User: The target is an Swt1-like HEPN domain-containing protein from bacteria.

Target sequence: MATVYVAIAAFENTVREFVSKRLLEIVGADWWKSAVPEKIRTRAETRMAQEAKVRWHTPRGDEPLNYTEFGDLASIMANNWQHFENHLESQDWTRQIMSTLERSRNVIMHSGELGLQDVERIGTAIRDWIRQVGA

Starting minibinder sequence: MTEKERKEKQAIALAKIEKYLADPKNKAKVKAELKKAKSRDDLISLVYKVANDIDVDNGDLHVIPFVDFFIEELKKLAGQ

Computed backbone of the complex, before any changes:
């Protein structure tokens, strides 16, 4: 379980880095404000501000994108699909990858256990993403 | 998401879509986007854009029947 959790977390960071790198490159330094839907942006900024008040605990990160939900990444890409479509097979494919990982992450986060088939599905999803995006 | 939960969320979303499209400015915008759409990916992008404007949960859009429902209602109410 711990190894699978680390793999899911690393993959999530890879997706966030992909999104931020593409938007920074194409849209520029103002991408967070100009390319991220307002609802997602304001919610992430609120969460970031709230966590900054809890000084006894290390915050999740310095970038507002780290405070978005995993499902929000698909929405950000969908709202900027012209910048992602050459790197991803389709939005359906992208959402399926995201949904697979999010489902397993939620089981682990609620003290559940994954079966062998669930672990294999995660590994396949991660490998498929890496190959598609150009790893 | 159970089928019952999905149907409930679809009913809530429909009410929000209807309210949004009652504004002629929004309806015209959605109609133009439906006309420009060349692929399912374009339709999905439109769904996410509208969903964000009307506060429909992005996590619910991972569910393919929900997205298909959303597409069909936009086409019915604004588009075609």
């Amino acid at each position: 379980m711990a190894t699978v959790y680390v793999a899911i977390a690393a993959f999530e960071n890879t997706v966030r880095e992909f999104v931020s790198k593409r938007l920074l490159e194409i849209v520029g330094a103002d991408w967070w404000k100009s390319a991220v839907p307002e609802k997602i942006r304001t919610r992430a900024e609120t969460r970031m501000a709230q966590e900054a008040k809890v000084r006894w605990h290390t915050p999740r990160g310095d970038e507002p994108l780290n405070y978005t939900e995993f499902g929000d990444l698909a929405s950000i890409m969908a709202n900027n699909w012209q910048h992602f479509e050459n790197h991803l097979e389709s939005q359906d494919w992208t959402r399926q990858i995201m949904s697979t990982l999010e489902r397993s992450r939620n089981v682990i986060m609620h003290s559940g256990e994954l079966g062998l088939q669930d672990v294999e599905r995660i590994g396949t999803a991660i490998r498929d993403w890496i190959r598609q995006v150009g790893a | 998401m159970t089928e019952k939960e999905r149907k409930e969320k679809q009913a809530i979303a429909l009410a929000k879509i209807e309210k949004y499209l009652a504004d002629p400015k929004n309806k015209a915008k959605v109609k133009a986007e439906l006309k420009k759409a060349k692929s399912r990916d374009d339709l999905i992008s439109l769904v996410y854009k509208v969903a964000n404007d009307i506060d429909v949960d992005n996590g619910d859009l991972h569910v393919i029947p929900f997205v298909d429902f959303f597409i069909e209602e936009l086409k019915k109410l604004a588009g075609q």

Model: All structures and binding effects here are computed predictions, and none is an experimental measurement.

User: What does R40M+I44D do to the binder?

Model: It is predicted to impair binding severely, leaving no reliably modelled complex. Methionine cannot keep R40's salt bridge to target D92, and aspartate puts a charge where I44 rests against target Q91. Either could be responsible. The starting design remains the running best.

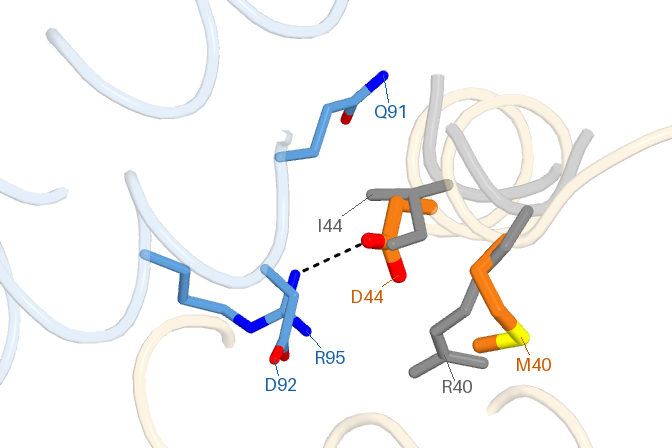
R40M+I44D near target Q91, D92 and R95, with old side chains in gray, new ones in orange and target residues in blue. In every panel, a dashed line is a polar contact in that particular model; the text goes by what most predictions agree on, which may be fewer bonds.

User: What about H62F?

Model: Computed binding goes up sharply. Histidine touches target S99 and hydrogen-bonds to E102. Phenylalanine gives up that bond but nestles among target F70, G71, A74, R95, M98, S99 and E102. This partly greasy pocket probably suits a nonpolar ring better than a polar one. H62F enters the running best.

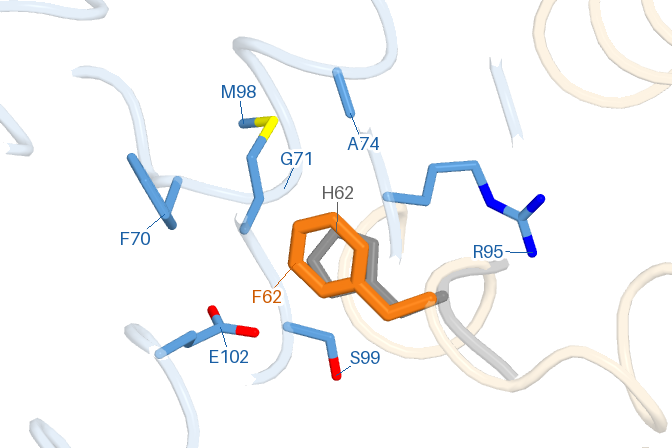
H62F with target F70, G71, A74, R95, M98, S99 and E102.

User: And I44Q+N52W on top of that?

Model: Predicted binding falls steeply, and no dependable pose emerges. Glutamine makes the contact with target Q91 more polar. Tryptophan may be too bulky where N52 touches target P37 and hydrogen-bonds to S75. The pair is dropped.

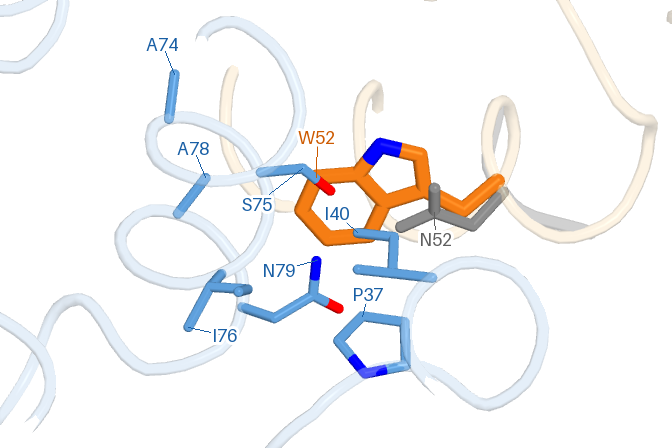
N52W, laid onto the earlier design's pose, near target P37, I40, S75 and N79.

User: How does D41I+Y48T fare?

Model: Computed binding goes far down, with the binder's placement uncertain. D41 hydrogen-bonds to target W81 and Q91, and an isoleucine side chain cannot make such bonds. Y48 lies across target A74, S75, A78 and R95, a span threonine is probably too short to cover. Neither is kept.

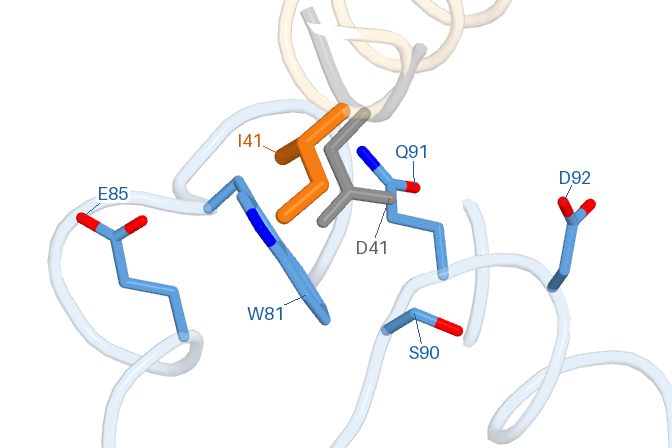
D41I, laid onto the earlier design's pose, near target W81, S90 and Q91.

User: What happens with S45H+K49T+V67Q?

Model: This mutant is predicted to impair binding greatly and has no trustworthy pose. The small S45 hydrogen-bonds to target Q91 and the backbone of A78, where histidine may not fit. K49 leans on target N79, and V67 only grazes target R95. The blame cannot be divided, and the running best stands.

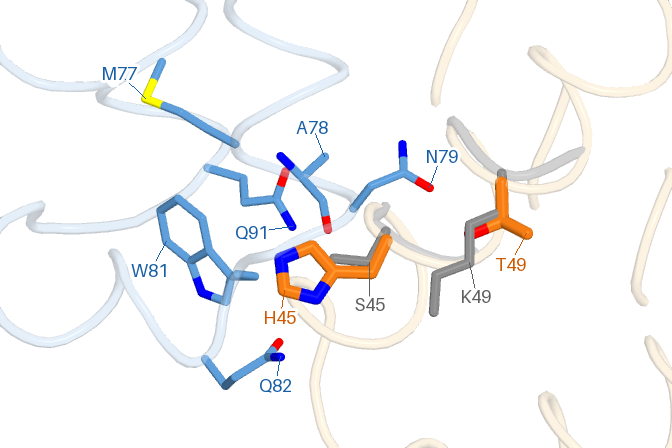
S45H+K49T, laid onto the earlier design's pose, near target A78, N79, W81 and Q91.

User: What is the effect of N58D+F62E?

Model: Computed binding drops heavily. N58's hydrogen bond to target D72 disappears, as do F62's pocket contacts. Instead, D58 sits near target D72 and E62 near target E102, so charge repulsion plausibly adds to the lost packing. Both are discarded.

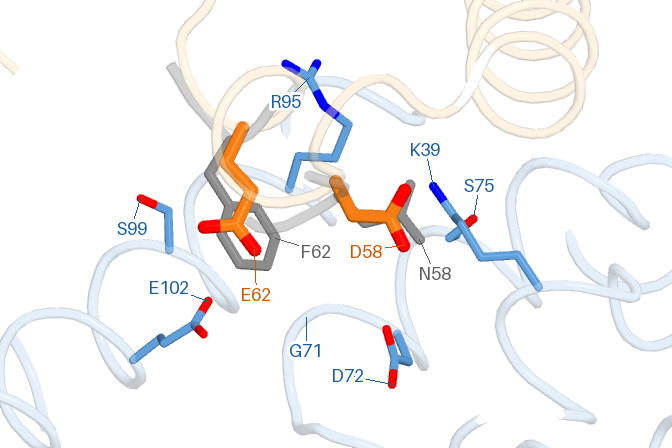
N58D+F62E with target G71, D72, S75 and E102.

User: And Y48T+N52F+N58H?

Model: A large loss of binding is predicted, with no credible arrangement of the complex. The mutant removes Y48's broad contact and replaces the asparagines that hydrogen-bond to target S75 and D72 with rings. Any of these could matter, and none carries forward.

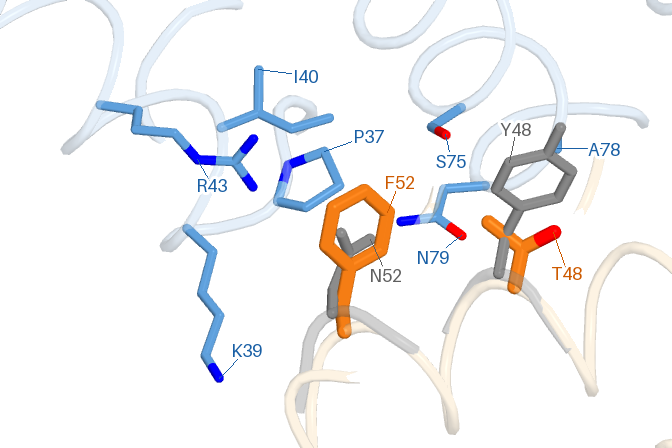
Y48T+N52F near target P37, S75, A78 and N79.

User: What does F62L do?

Model: Computed binding is essentially unchanged. Leucine reaches the same target pocket residues as phenylalanine, apart from A74. That suggests the pocket needs nonpolar bulk, which need not be aromatic. The running best retains F62.

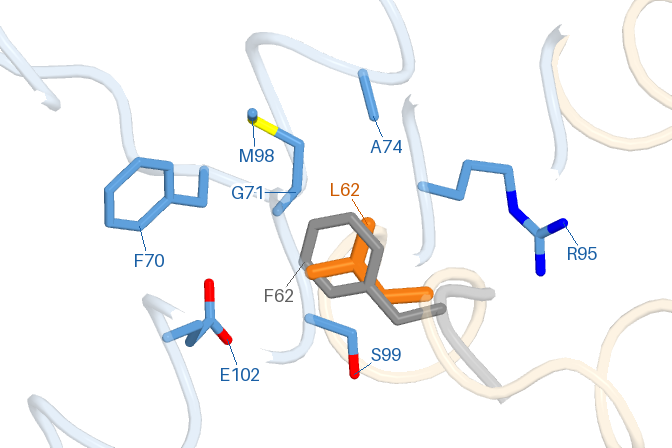
F62L with target F70, G71, A74, R95, M98, S99 and E102.

User: How about V63D+I64V?

Model: The pair is predicted to improve binding. Both positions only brush target R95, before and after, so the contacts do not explain the gain. Aspartate might benefit from the arginine's positive charge, but no salt bridge appears. Both replacements join the running best.

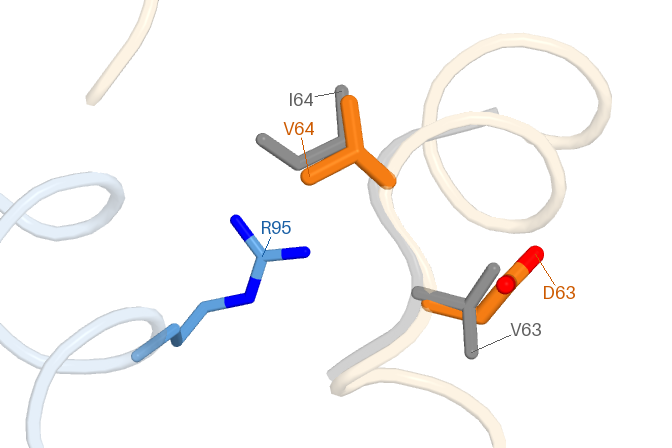
V63D+I64V beside target R95.

User: And Q10E?

Model: Predicted binding stays about level. Position 10, in the binder's first helix, has no lasting contact with the target as either residue. Elsewhere, a backbone hydrogen bond to target K39 shifts from binder V56 to D53. The running best is unchanged.

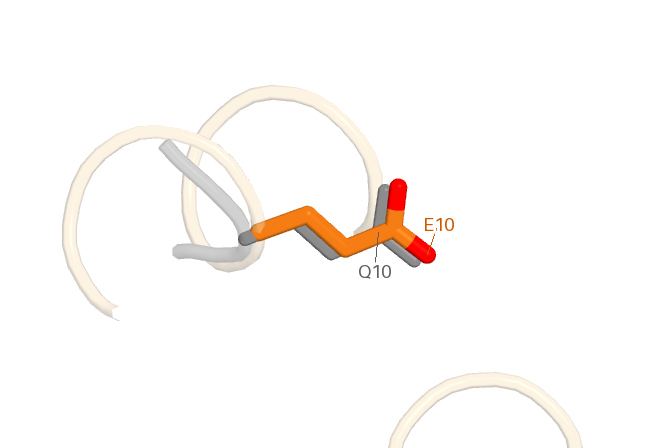
Q10E, with no target residue close enough to be drawn.

User: What comes of Y48M+V64I?

Model: Computed binding goes down substantially. Methionine still meets target S75 and A78 but loses the tyrosine's contacts with A74 and R95. I64 only skims target D92, R95 and Q96. Losing the broad ring is a likely cause, though V64I also undoes part of an earlier favorable pair. The mutant is set aside.

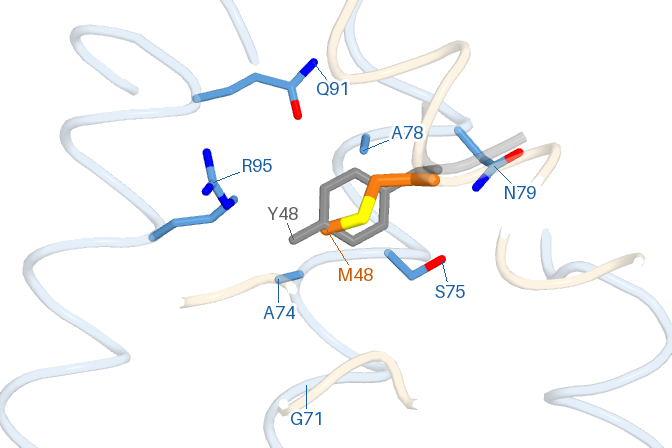
Y48M with target A74, S75, A78 and R95.

User: What about D41E+I44L+N58H?

Model: Together they are predicted to impair binding markedly. E41 stays against target W81, S90 and Q91 but loses the hydrogen bond to W81. L44 still touches target Q91, and H58 keeps the bond to target D72 while also reaching I40. Binder K49 and V56 lose their contacts with target N79 and K39. Most contacts survive, so they explain the large drop only partly. Nothing is kept.

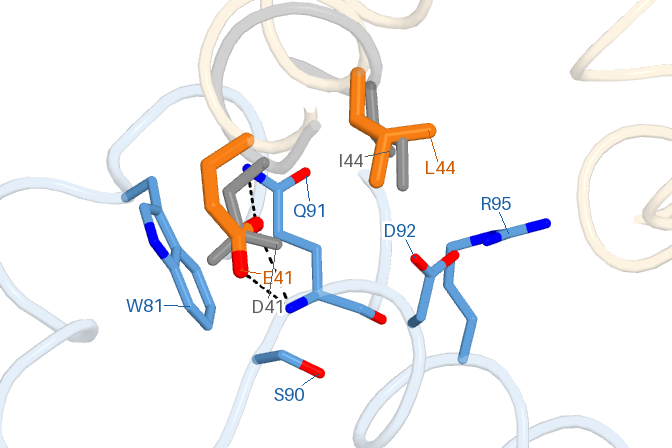
D41E+I44L with target W81, S90, Q91 and D92.

User: How does N52Y+D57T turn out?

Model: Computed binding plunges, and the pose becomes unreliable. Threonine removes a negative charge near target E69, which would ordinarily seem harmless, though it could alter the binder's loop. Tyrosine may crowd the space by target P37 and S75. Every mutant so far with an aromatic at 52 fares badly, but each carries other replacements. The running best holds.

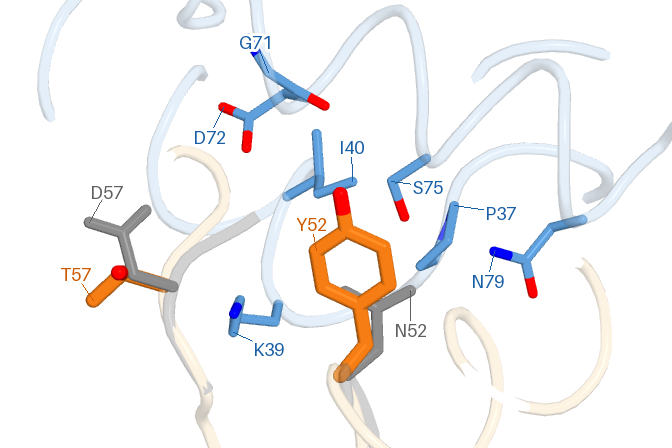
N52Y+D57T, laid onto the earlier design's pose, near target P37, K39, D72 and S75.

User: What does D41S do?

Model: It is predicted to impair binding strongly. Serine still hydrogen-bonds to target W81 and Q91, but loses aspartate's snug fit against W81, S90 and Q91 and its bond to the Q91 backbone. Binder D55's salt bridge to target R43 and K49's contact with target N79 also vanish. Hydrogen bonding alone seems insufficient, and aspartate's shape and charge probably both count. D41 stays.

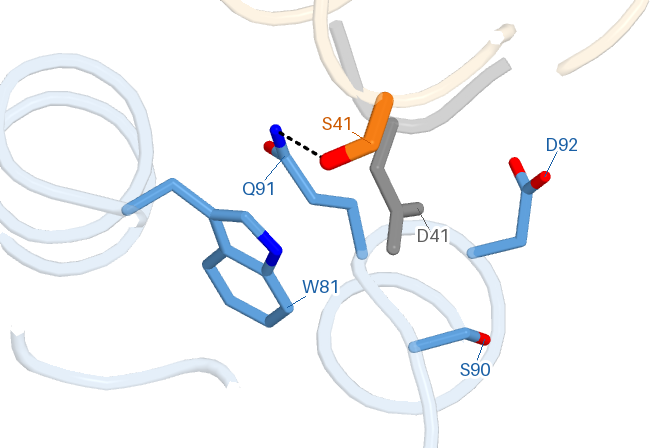
D41S with target W81, S90, Q91 and D92.

User: And Q10E+N52T+V64T?

Model: Computed binding goes up. T52 trades asparagine's contacts with target P37 and S75 for one with K39. T64's hydroxyl allows a hydrogen bond to target R95, which valine only grazes, and binder F62 gains a backbone hydrogen bond to the same arginine. Since Q10E alone makes little difference, the threonines are the likelier source, though their shares are unknown. All three enter the running best.

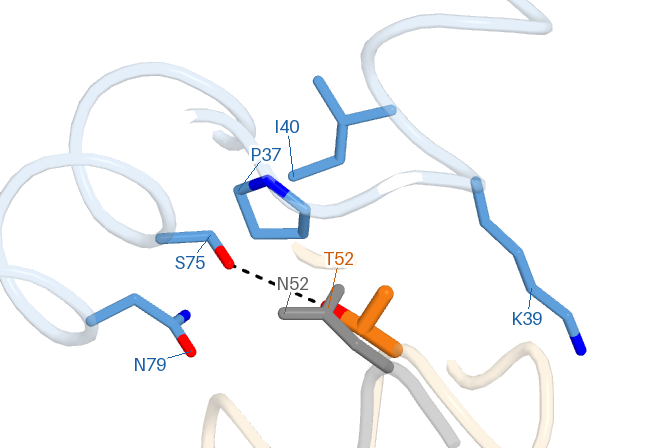
N52T with target P37, K39 and S75.

User: What happens with S45D+L61R?

Model: Predicted binding suffers badly, and the binder finds no convincing position. Aspartate cannot donate the hydrogen bond that S45 makes to the backbone of target A78. L61 forms a backbone hydrogen bond with target R95, so arginine there could bring positive charges together. Both replacements are dropped.

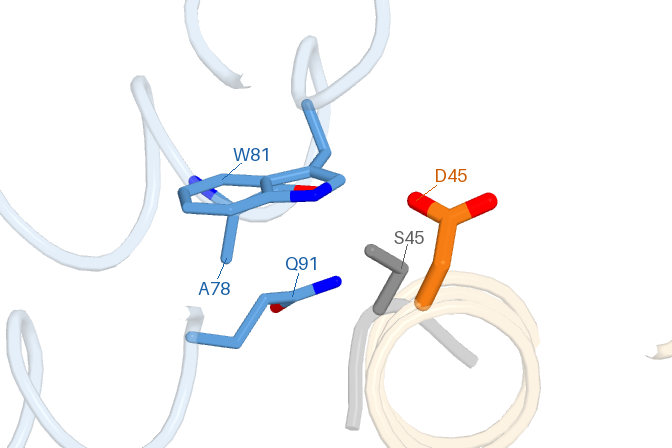
S45D near target A78, W81 and Q91.

User: How about Y48Q+F62S?

Model: Computed binding goes down a long way. Q48 hydrogen-bonds to target S75 but no longer reaches A74 or R95. S62 hydrogen-bonds to target S99 but leaves the pocket largely empty, and binder N58 loses its bond to target D72. The new polar contacts apparently cannot repay the lost packing, and the running best stays.

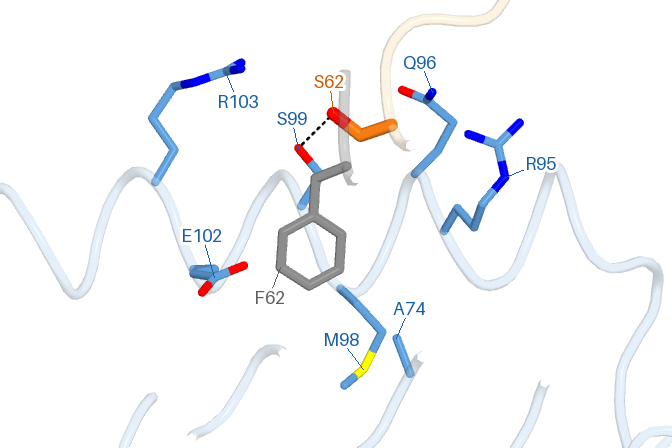
F62S with target R95, M98, S99 and E102.

User: And V67Y?

Model: It is predicted to impair binding. Tyrosine lies against target R95, as valine does in the running best, but the hydrogen bonds from binder T64 and the F62 backbone to that arginine are lost. The larger ring may disturb their arrangement. V67 is retained.

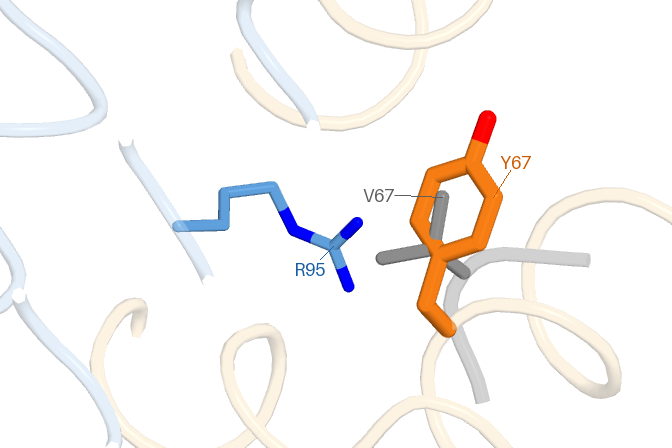
V67Y beside target R95.

User: Which design is best overall?

Model: It is the one carrying Q10E+N52T+H62F+V63D+I64T relative to the start. Its computed binding is far better than the starting design's, and its interface is modelled with confidence.

Final sequence: MTEKERKEKEAIALAKIEKYLADPKNKAKVKAELKKAKSRDDLISLVYKVATDIDVDNGDLFDTPFVDFFIEELKKLAGQ

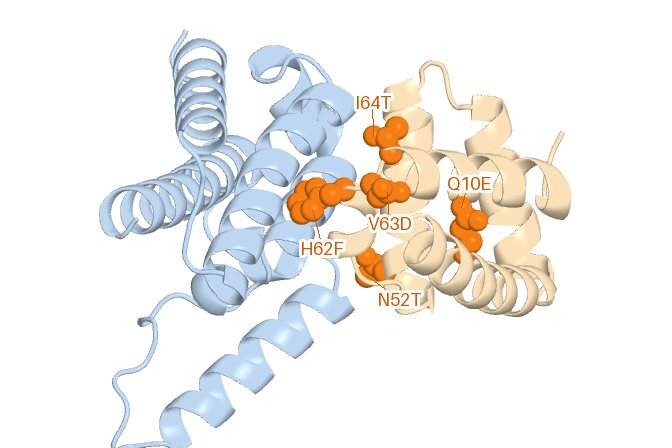
The whole final complex, with the target in pale blue, the binder in pale orange and side chains that differ from the start as orange spheres.

User: What does this target want from a binder?

Model: The predictions favor a sizeable nonpolar side chain, phenylalanine or leucine, at binder position 62, filling the pocket by target F70, G71, M98 and S99. They also favor aspartate at 41, fitted against target W81, S90 and Q91. Single replacements support both preferences.

Evidence for the rest of the binder's third helix comes from combined replacements and is less certain. It favors arginine at 40 for target D92, isoleucine at 44 against Q91, a small hydrogen-bond donor at 45 for the A78 backbone, tyrosine at 48 across A74, S75, A78 and R95, and a compact residue such as threonine at 52 by K39. Further along the binder, the preferred arrangement has a neutral asparagine at 58 bonding to target D72, with the backbones of 61 and 62, threonine at 64 and valine at 67 gathered around target R95.

The predictions argue against serine at 41 and tyrosine at 67. More tentatively, they disfavor aromatics at 52, acidic side chains facing target D72 and E102, and giving up the broad packing at 48 and 62 for smaller polar residues.